User: How can a small helical protein grip a site where exposed aromatic rings sit among polar loops and charged side chains? The target is a flavodoxin-like domain-containing protein from Lacticaseibacillus, and the design is a 67-residue minibinder.

Target: MRTCVEVDFKVYTGFVDQKGGITMQDTLVVYFSASGTTKRAAETLAKLLGADIAPLQPVEAYSQQYDQIVARGEQEKDQDSRPALEPLSVNLKQYRTIYVGFPTWWSQPPQVIDTFFETVHLADKLIVPFTTSMTSTINDSWATLQQLATTAQASLQPGLTANSTAAIREFIQ

Starting binder: QDDEEYLDEIREGMFELLAAIRQYDKAVERGSSSEEQRRLLRDVRRNAKALGRAFNDFIRYVRRRYQ

Structure prediction before any mutation:
Amino acid sequence: MRTCVEVDFKVYTGFVDQKGGITMQDTLVVYFSASGTTKRAAETLAKLLGADIAPLQPVEAYSQQYDQIVARGEQEKDQDSRPALEPLSVNLKQYRTIYVGFPTWWSQPPQVIDTFFETVHLADKLIVPFTTSMTSTINDSWATLQQLATTAQASLQPGLTANSTAAIREFIQ
Amino acid sequence: QDDEEYLDEIREGMFELLAAIRQYDKAVERGSSSEEQRRLLRDVRRNAKALGRAFNDFIRYVRRRYQ
């Protein structure tokens, strides 16, 4: 299925890179966000990439109260649970590259990210992880992401700590 | 760059600080080694300092309205 854009012919037929090849924008940004910081980073990233964006929506929504979010996240980590996700609002078949964004919780991704990797068909996708955190980096989540991507038959790519627009621009240049 | 951006960052810092405190409390309750307890307490301090910086950044941003 092809998205129709009311612009000139060049935009409709995709992009041509500087080396003479034809490059199609086939990138999706997905994210989970509790406080809004990760959502803001995901929106900036999608805008700069020209990518589509979709939230990961837990079936049971997290509270708006930070102490309740912490308590639930801790229980999910300690029990190694898989909180259910609503179906994605987009069809993944058309995307080759998936950026996956999340806050870092206890030096790893939130358990809803485990659910995403385990229940969504990601085989042969290129996965670019990104996180926001005051004290953690994407490296804190790396071992967990390697295990998740391997199980999903996806190709884990280098990721980023997306704490600023400058960091995002530097990564995607 | 608006108030909500700074407040979101503060809320994230509050989550991370509380999470660090809970990890330290659990380590004490289960009798973890002194080395582990000290490491976790350093994590608490690091998170408290980061939250303090986020709060100072917010206050500095808001004060520009009164210059």

Reply: It has to cover nonpolar surface while giving buried polar groups partners to replace water. The binder's first helix makes most of the contacts, and its second meets target Met134 and Thr135. All structures and outcomes here are computed predictions, with no measured affinity behind them. Each variant mutates the incumbent, meaning the best binder so far.

User: Should I expect Met14Gln + Asn47Arg to boost binding?

Reply: No, expect a decline. Binder Gln14 still lies against target Tyr66, and Arg47 keeps the hydrogen bond to target Thr135. Binder Gln23 slips off target Trp106, but the mutated positions themselves offer no clear explanation.

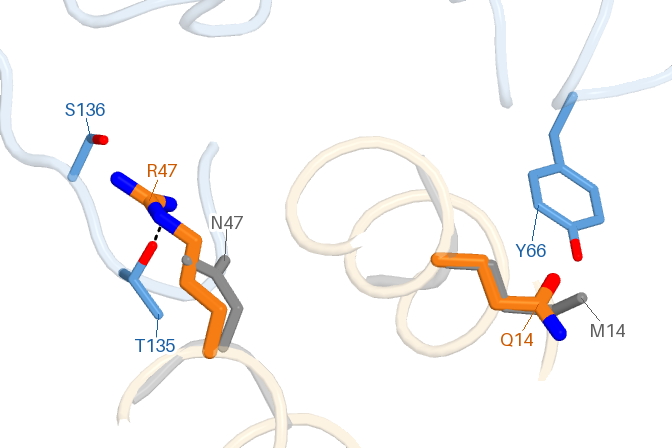
Met14Gln and Asn47Arg near target Tyr66 and Thr135, with old side chains gray, new ones orange and target residues blue. Throughout, dashed lines are the polar contacts of just the one model drawn; the discussion ignores those that don't recur across predictions.

User: Is Glu4Leu + Met14Phe + Ala50Leu a downgrade from the incumbent?

Reply: No, it is predicted to be a lateral move, so the incumbent stays. Binder Leu4 now rests on target Arg40, while Phe14 and Leu50 keep their predecessors' partners, target Tyr66 and Met134. Binder Asp8 loses its hold on target Gly36 and Thr37, perhaps offsetting any benefit from the added nonpolar surface.

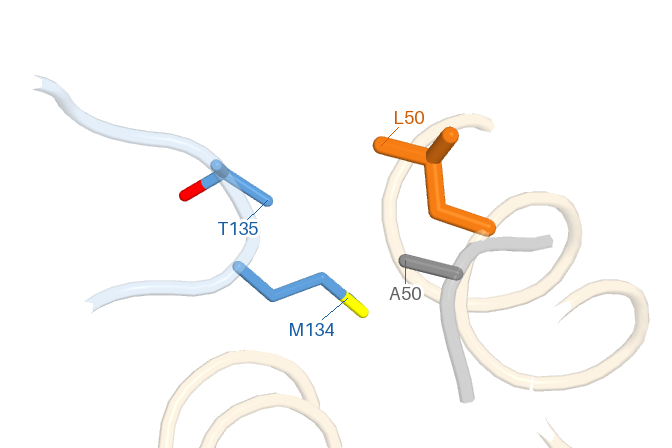
Ala50Leu beside target Met134 and Thr135.

User: Explain whether Arg11Leu gains or loses affinity.

Reply: It loses a great deal of predicted affinity. Binder Arg11 only grazes target Ser35, whereas leucine settles against target Tyr66. Hydrogen bonds from binder Asp8 to target Thr37 and from binder Glu16 to target Ser133 disappear, suggesting that the new contact pulls the helix out of alignment.

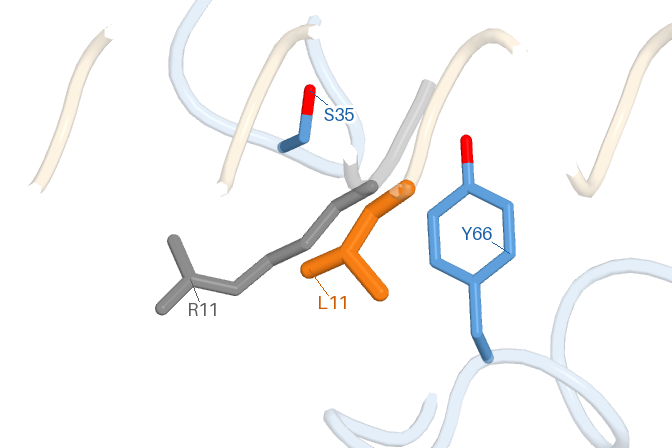
Arg11Leu with target Ser35 and Tyr66.

User: Is binding gained or reduced with Glu9Arg + Met14Asn + Leu18Tyr?

Reply: Sharply reduced, in the prediction. Binder Arg9 reaches target Met134 and Asn14 stays on target Tyr66, but Tyr18 keeps only target Val70, dropping leucine's contact with Asp67. Binder Glu12 also loses its hydrogen bond to target Thr132. The bulky ring may displace the helix, though no mutation is isolated.

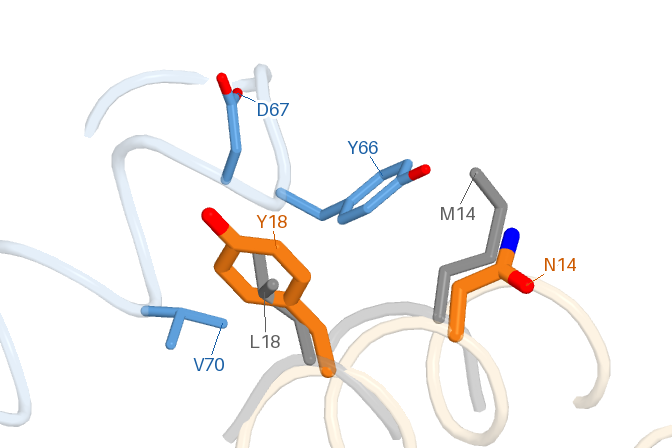
Leu18Tyr and Met14Asn facing target Tyr66, Asp67 and Val70.

User: Is the interaction likely to be reinforced by Glu9Lys + Arg22Leu + Gln23His?

Reply: No, likely undermined. Binder Leu22 touches target Val70 and Glu74 but cannot reproduce arginine's salt bridge to that glutamate. His23 barely reaches target Trp106, which glutamine lay against, and Lys9 stays peripheral. Either loss could account for the decline.

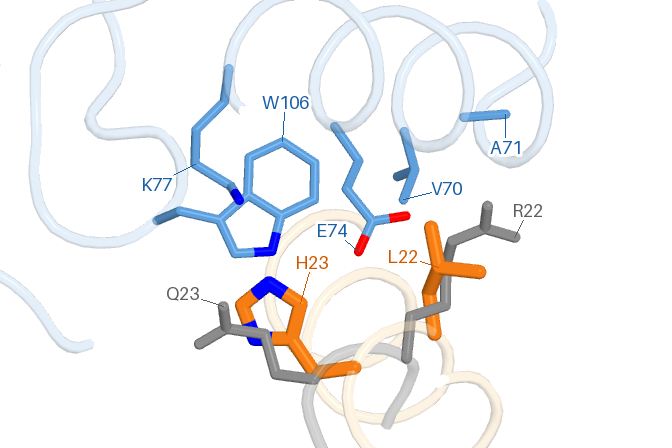
Arg22Leu and Gln23His near target Val70, Glu74 and Trp106.

User: Should I expect Asp8Asn + Gln23Glu + Lys49Arg to boost binding?

Reply: No, a decline is predicted. Neutral Asn8 gives up the binder's salt bridge to target Arg40 and backbone hydrogen bond to target Thr37. That plausibly outweighs Glu23's new hydrogen bond to target Trp106 and salt bridge to target Lys77. Binder position 49 makes no lasting contact with either side chain.

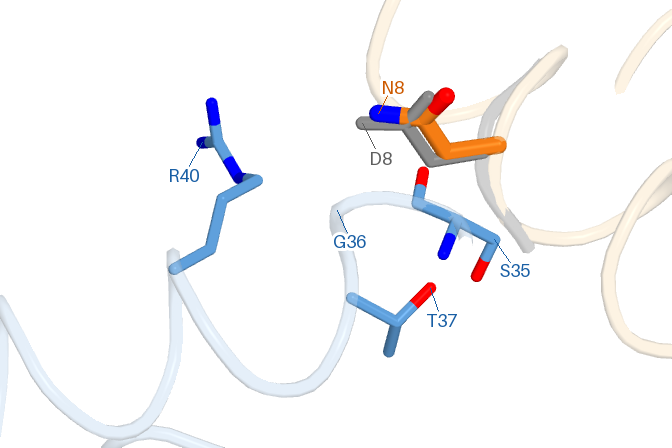
Asp8Asn beside target Gly36, Thr37 and Arg40.

User: Should Asp8Leu + Ala19Thr be considered a downgrade?

Reply: Yes, a large predicted downgrade. Binder Leu8 keeps the backbone hydrogen bond but offers target Arg40 no countercharge. Thr19 adds target Val70 to alanine's contact with Trp106, while binder Phe15 loses that tryptophan. Both the missing charge and a hydroxyl in nonpolar surroundings could be costly.

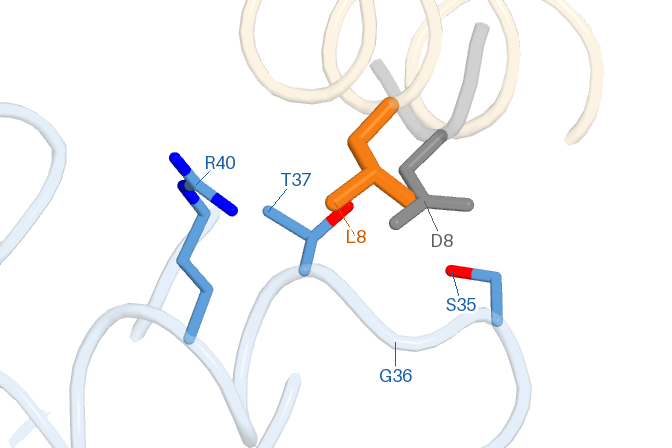
Asp8Leu with target Gly36, Thr37 and Arg40.

User: Does Asp8Gln + Glu12Tyr + Arg22Lys gain or lose affinity?

Reply: It loses heavily in predicted affinity, and no reliable bound arrangement emerges. The original binder residues form salt bridges to target Arg40 and Glu74 and a hydrogen bond to target Thr132. All are put at risk together, so the cause remains open.

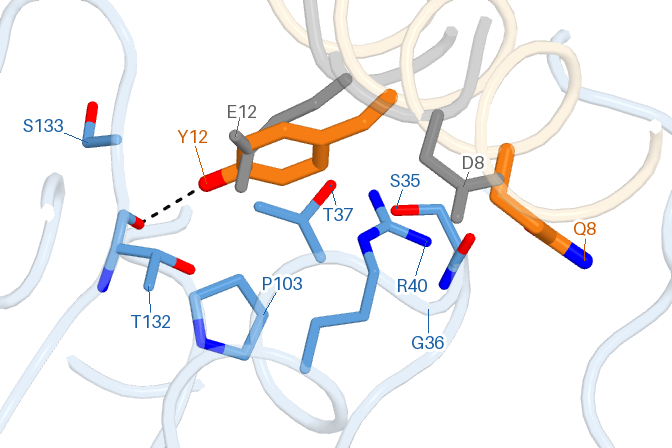
Glu12Tyr and Asp8Gln near target Thr37, Arg40 and Thr132.

User: Is binding gained or reduced with Glu5Thr + Gln23Arg?

Reply: Predicted binding is greatly reduced, and the model cannot place the binder with confidence. In the incumbent, Glu5 rests on target Arg40 and Gln23 on target Trp106. An arginine near target Lys77 might be repelled, but that is conjecture.

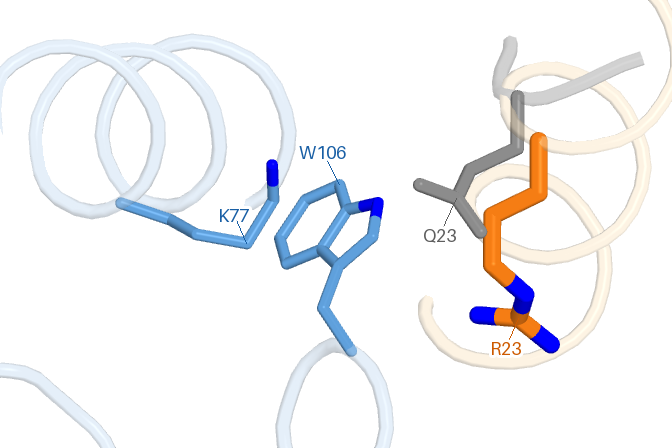
Gln23Arg with target Lys77 and Trp106.

User: Is the interaction likely to be reinforced by Leu18Ser + Gln23Glu?

Reply: Yes, likely reinforced, and this becomes the incumbent. Binder Glu23 hydrogen-bonds to target Trp106 and pairs with target Lys77, despite the like charge of target Glu74 nearby. The smaller Ser18 leaves target Asp67 but keeps Val70, which binder Arg22 now touches too. Glu23 also appeared in a losing variant, so its value may depend on the accompanying mutations.

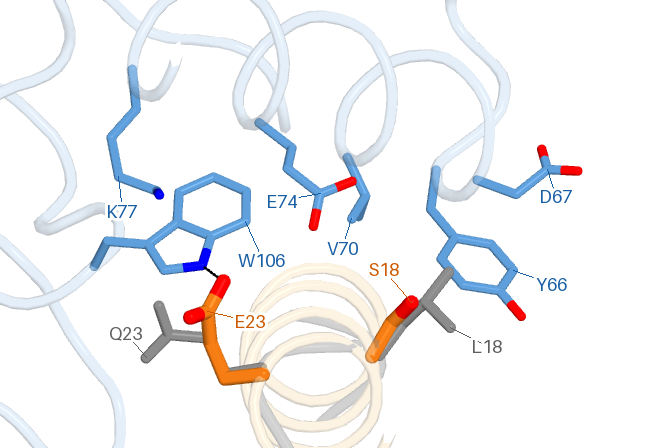
Gln23Glu and Leu18Ser with target Val70, Glu74, Lys77 and Trp106.

User: Should I expect Glu12Gln + Phe15Ile + Tyr24Phe to boost binding?

Reply: Yes, a boost is likely, and all three carry forward. Binder Gln12 keeps the hydrogen bond to target Thr132 and adds contact with Ser133; a neutral amide may be cheaper to bury than a carboxylate. Ile15 exchanges target Trp106 for Tyr66 while retaining Ile69, Val70 and Trp105. Phe24 stays off the interface, and binder Arg11 now hydrogen-bonds to the backbone of target Ser35. The credit cannot be divided.

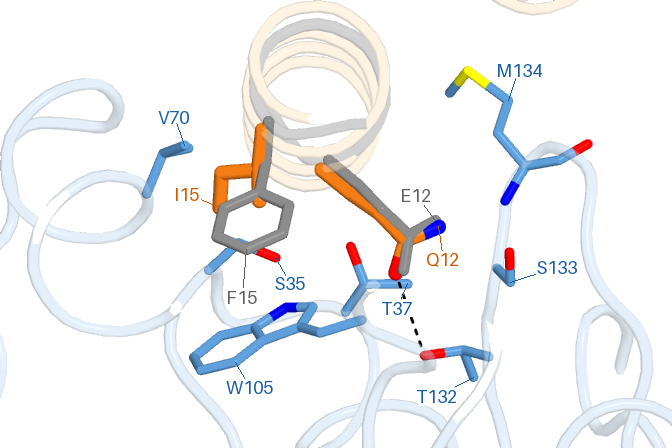
Phe15Ile and Glu12Gln with target Val70, Trp105, Thr132 and Ser133.

User: Is Asp8Glu a downgrade from this incumbent?

Reply: No, essentially a lateral move in the prediction, so Asp8 stays. Glutamate preserves the salt bridge to target Arg40. The backbone hydrogen bond to target Thr37 goes, but binder Gln12 forms a hydrogen bond to that threonine. Charge seems to matter more here than length.

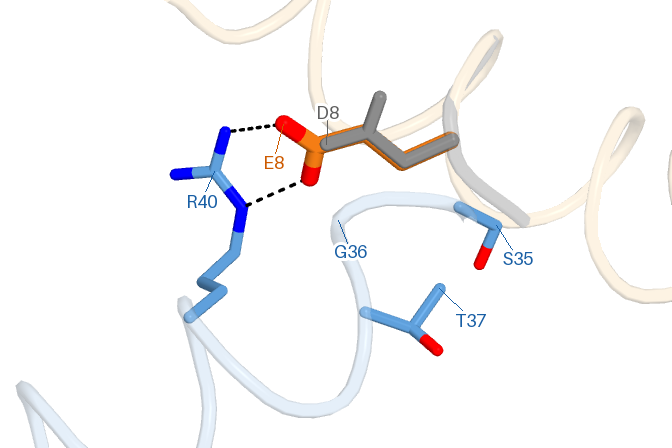
Asp8Glu beside target Ser35, Thr37 and Arg40.

User: Explain whether Ala19Ile gains or loses affinity.

Reply: It gains predicted affinity and becomes the incumbent. Alanine touches only target Trp106, whereas isoleucine spans Val70, Trp105 and Trp106. Filling this hydrophobic space apparently more than pays for a lost salt bridge between binder Lys26 and target Asp78.

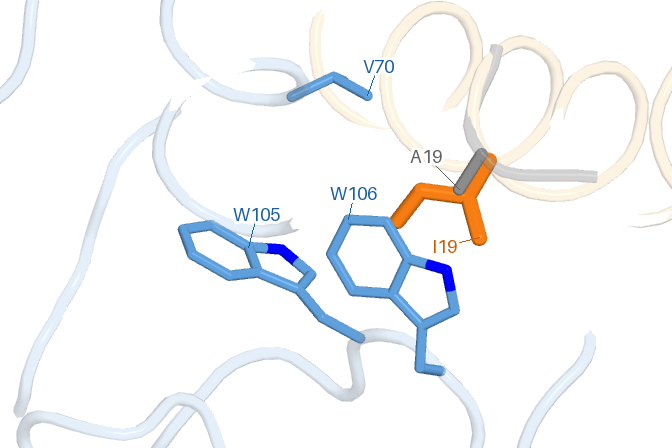
Ala19Ile among target Val70, Trp105 and Trp106.

User: Is binding gained or reduced with Glu16Asp + Ile19Leu?

Reply: Reduced, according to the prediction. The shorter binder Asp16 keeps its hydrogen bond to the backbone of target Met134 but loses those to Ser133 and the Thr135 backbone. Leu19 has the same neighbours as isoleucine, yet binder Ile15 comes off target Trp105. Either reach or branching could be responsible.

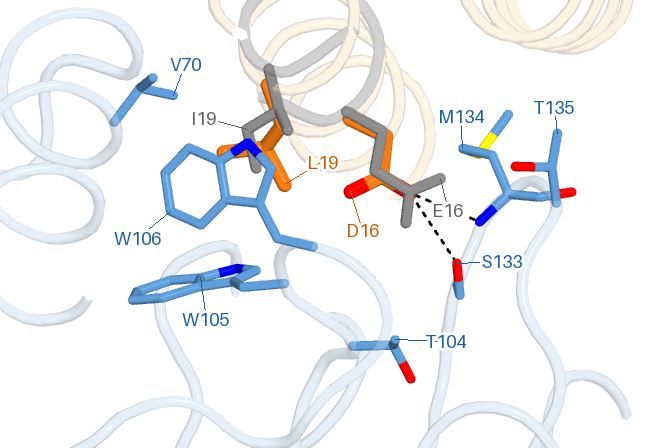
Glu16Asp and Ile19Leu with target Trp105, Trp106, Ser133 and Met134.

User: Is the interaction likely to be reinforced by Asp2Tyr + Asp8Trp + Leu51Phe?

Reply: No, likely undermined. Binder Trp8 lies against target Arg40 without aspartate's salt bridge, and binder Arg11 lets go of target Ser35. Binder Glu9 picks up the arginine, apparently without fully compensating. Tyr2 makes no lasting contact, and Phe51 only brushes target Met134.

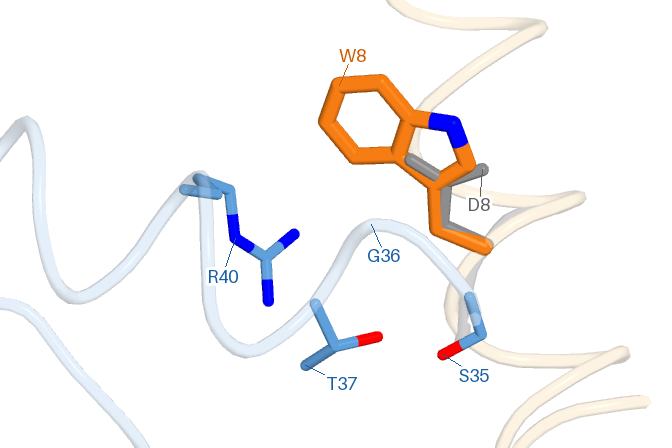
Asp8Trp beside target Ser35, Gly36 and Arg40.

User: Should I expect Glu4Asn to boost binding?

Reply: No, expect no real change, and the incumbent stands. Either side chain only skims target Arg40, so this binder charge appears dispensable.

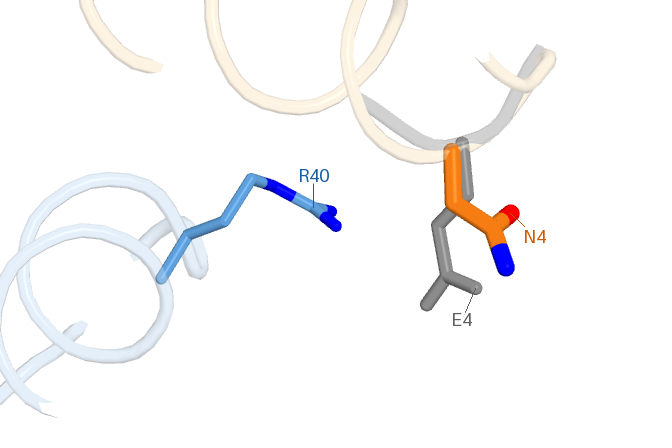
Glu4Asn near target Arg40.

User: Should Arg11Ile + Gly13Met + Glu23Val be considered a downgrade?

Reply: Yes, a predicted downgrade. Binder Ile11 still touches target Ser35 but cannot hydrogen-bond to its backbone, and Val23 loses the hydrogen bond to target Trp106. Met13 reaches target Met134, but binder Gln12 and Glu16 stop resting against it. The new nonpolar contact seems a poor exchange.

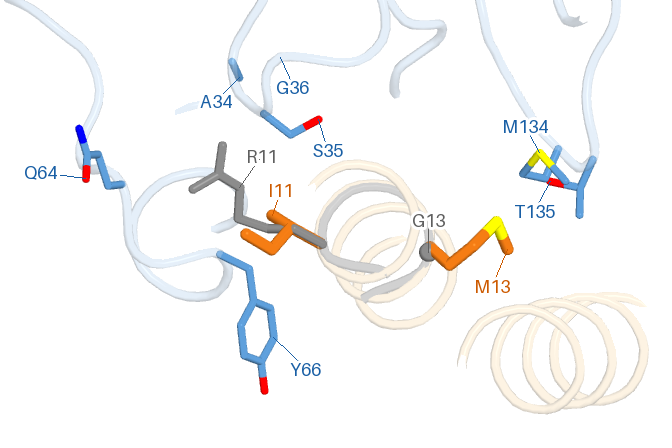
Arg11Ile and Gly13Met with target Ser35 and Met134.

User: Does Ile19Phe + Arg22Trp gain or lose affinity?

Reply: It loses much of its predicted affinity. Binder Phe19 extends to target Gly73 and Glu74, while Trp22 abandons the Glu74 salt bridge and lies among target Glu74, Lys77 and Asp78. Binder Gln12 loses contact with target Ser133 and Met134, hinting that the large rings shift the helix.

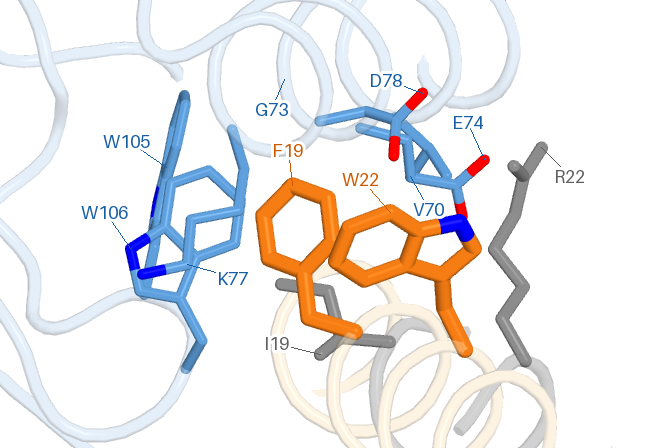
Ile19Phe and Arg22Trp with target Glu74, Lys77, Asp78 and Trp106.

User: Is binding gained or reduced with Glu16Asp alone?

Reply: Neither; predicted binding is about unchanged, and Glu16 stays. Aspartate misses the backbone of target Thr135 but now hydrogen-bonds to both Ser133 and the Met134 backbone. This suggests that the earlier decline came from Ile19Leu, alone or in combination with the shorter acid.

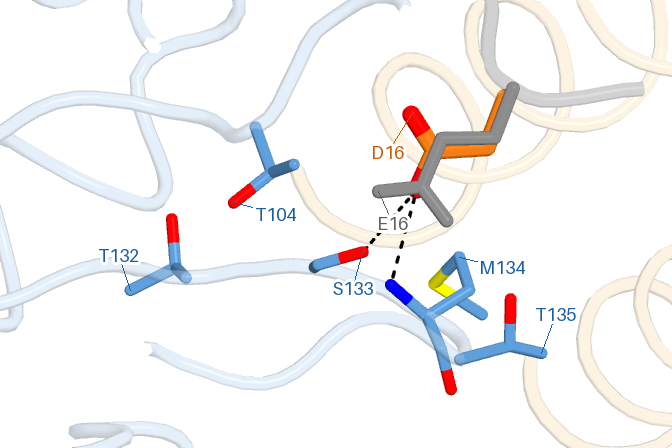
Glu16Asp beside target Ser133, Met134 and Thr135.

User: Which design comes out best, and what does this target want from a binder?

Reply: The best carries Glu12Gln + Phe15Ile + Leu18Ser + Ala19Ile + Gln23Glu + Tyr24Phe. It is predicted to bind far better than the starting design, with a confidently modelled interface.

Final binder: QDDEEYLDEIRQGMIELSIAIREFDKAVERGSSSEEQRRLLRDVRRNAKALGRAFNDFIRYVRRRYQ

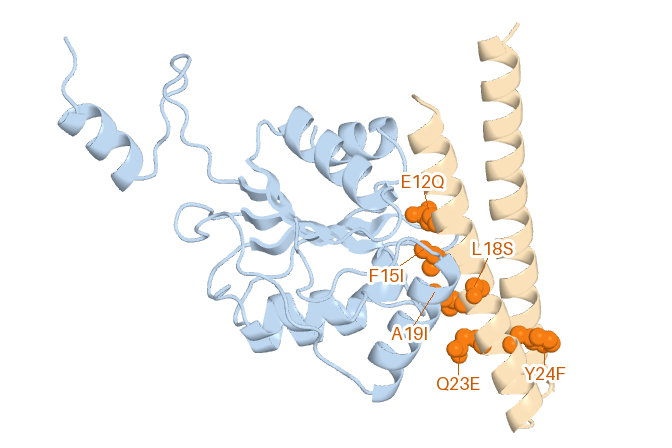
The final complex, with the target pale blue, the binder pale orange and side chains that differ from the start as orange spheres.

The predictions favor a compact hydrophobic centre, with binder Ile15 and Ile19 covering target Val70 and Trp105 and reaching Tyr66 and Trp106 respectively. Ile19 has the clearest support, since it improves the design on its own. Beside them, binder Met14 and the small Ser18 lie against target Tyr66.

Around that centre, they favor matched polar partners: an acid at binder position 8 for target Arg40, Arg11 for the target Ser35 backbone, Gln12 for target Thr132, and either acid at 16 for the target's Ser133 loop. Further along, binder Arg22 pairs with target Glu74 and binder Glu23 hydrogen-bonds to target Trp106, although the Glu23 salt bridge to target Lys77 does not persist in the final model.

The changes to avoid are removing the charge at binder position 8, making 11, 22 or 23 nonpolar, and placing aromatic rings at 18 or 19. Apart from Arg11Leu, these warnings rest on combined mutations and are tentative. In these predictions, added nonpolar contact helps most clearly when it fills space by the target's tryptophans and leaves the surrounding hydrogen bonds intact.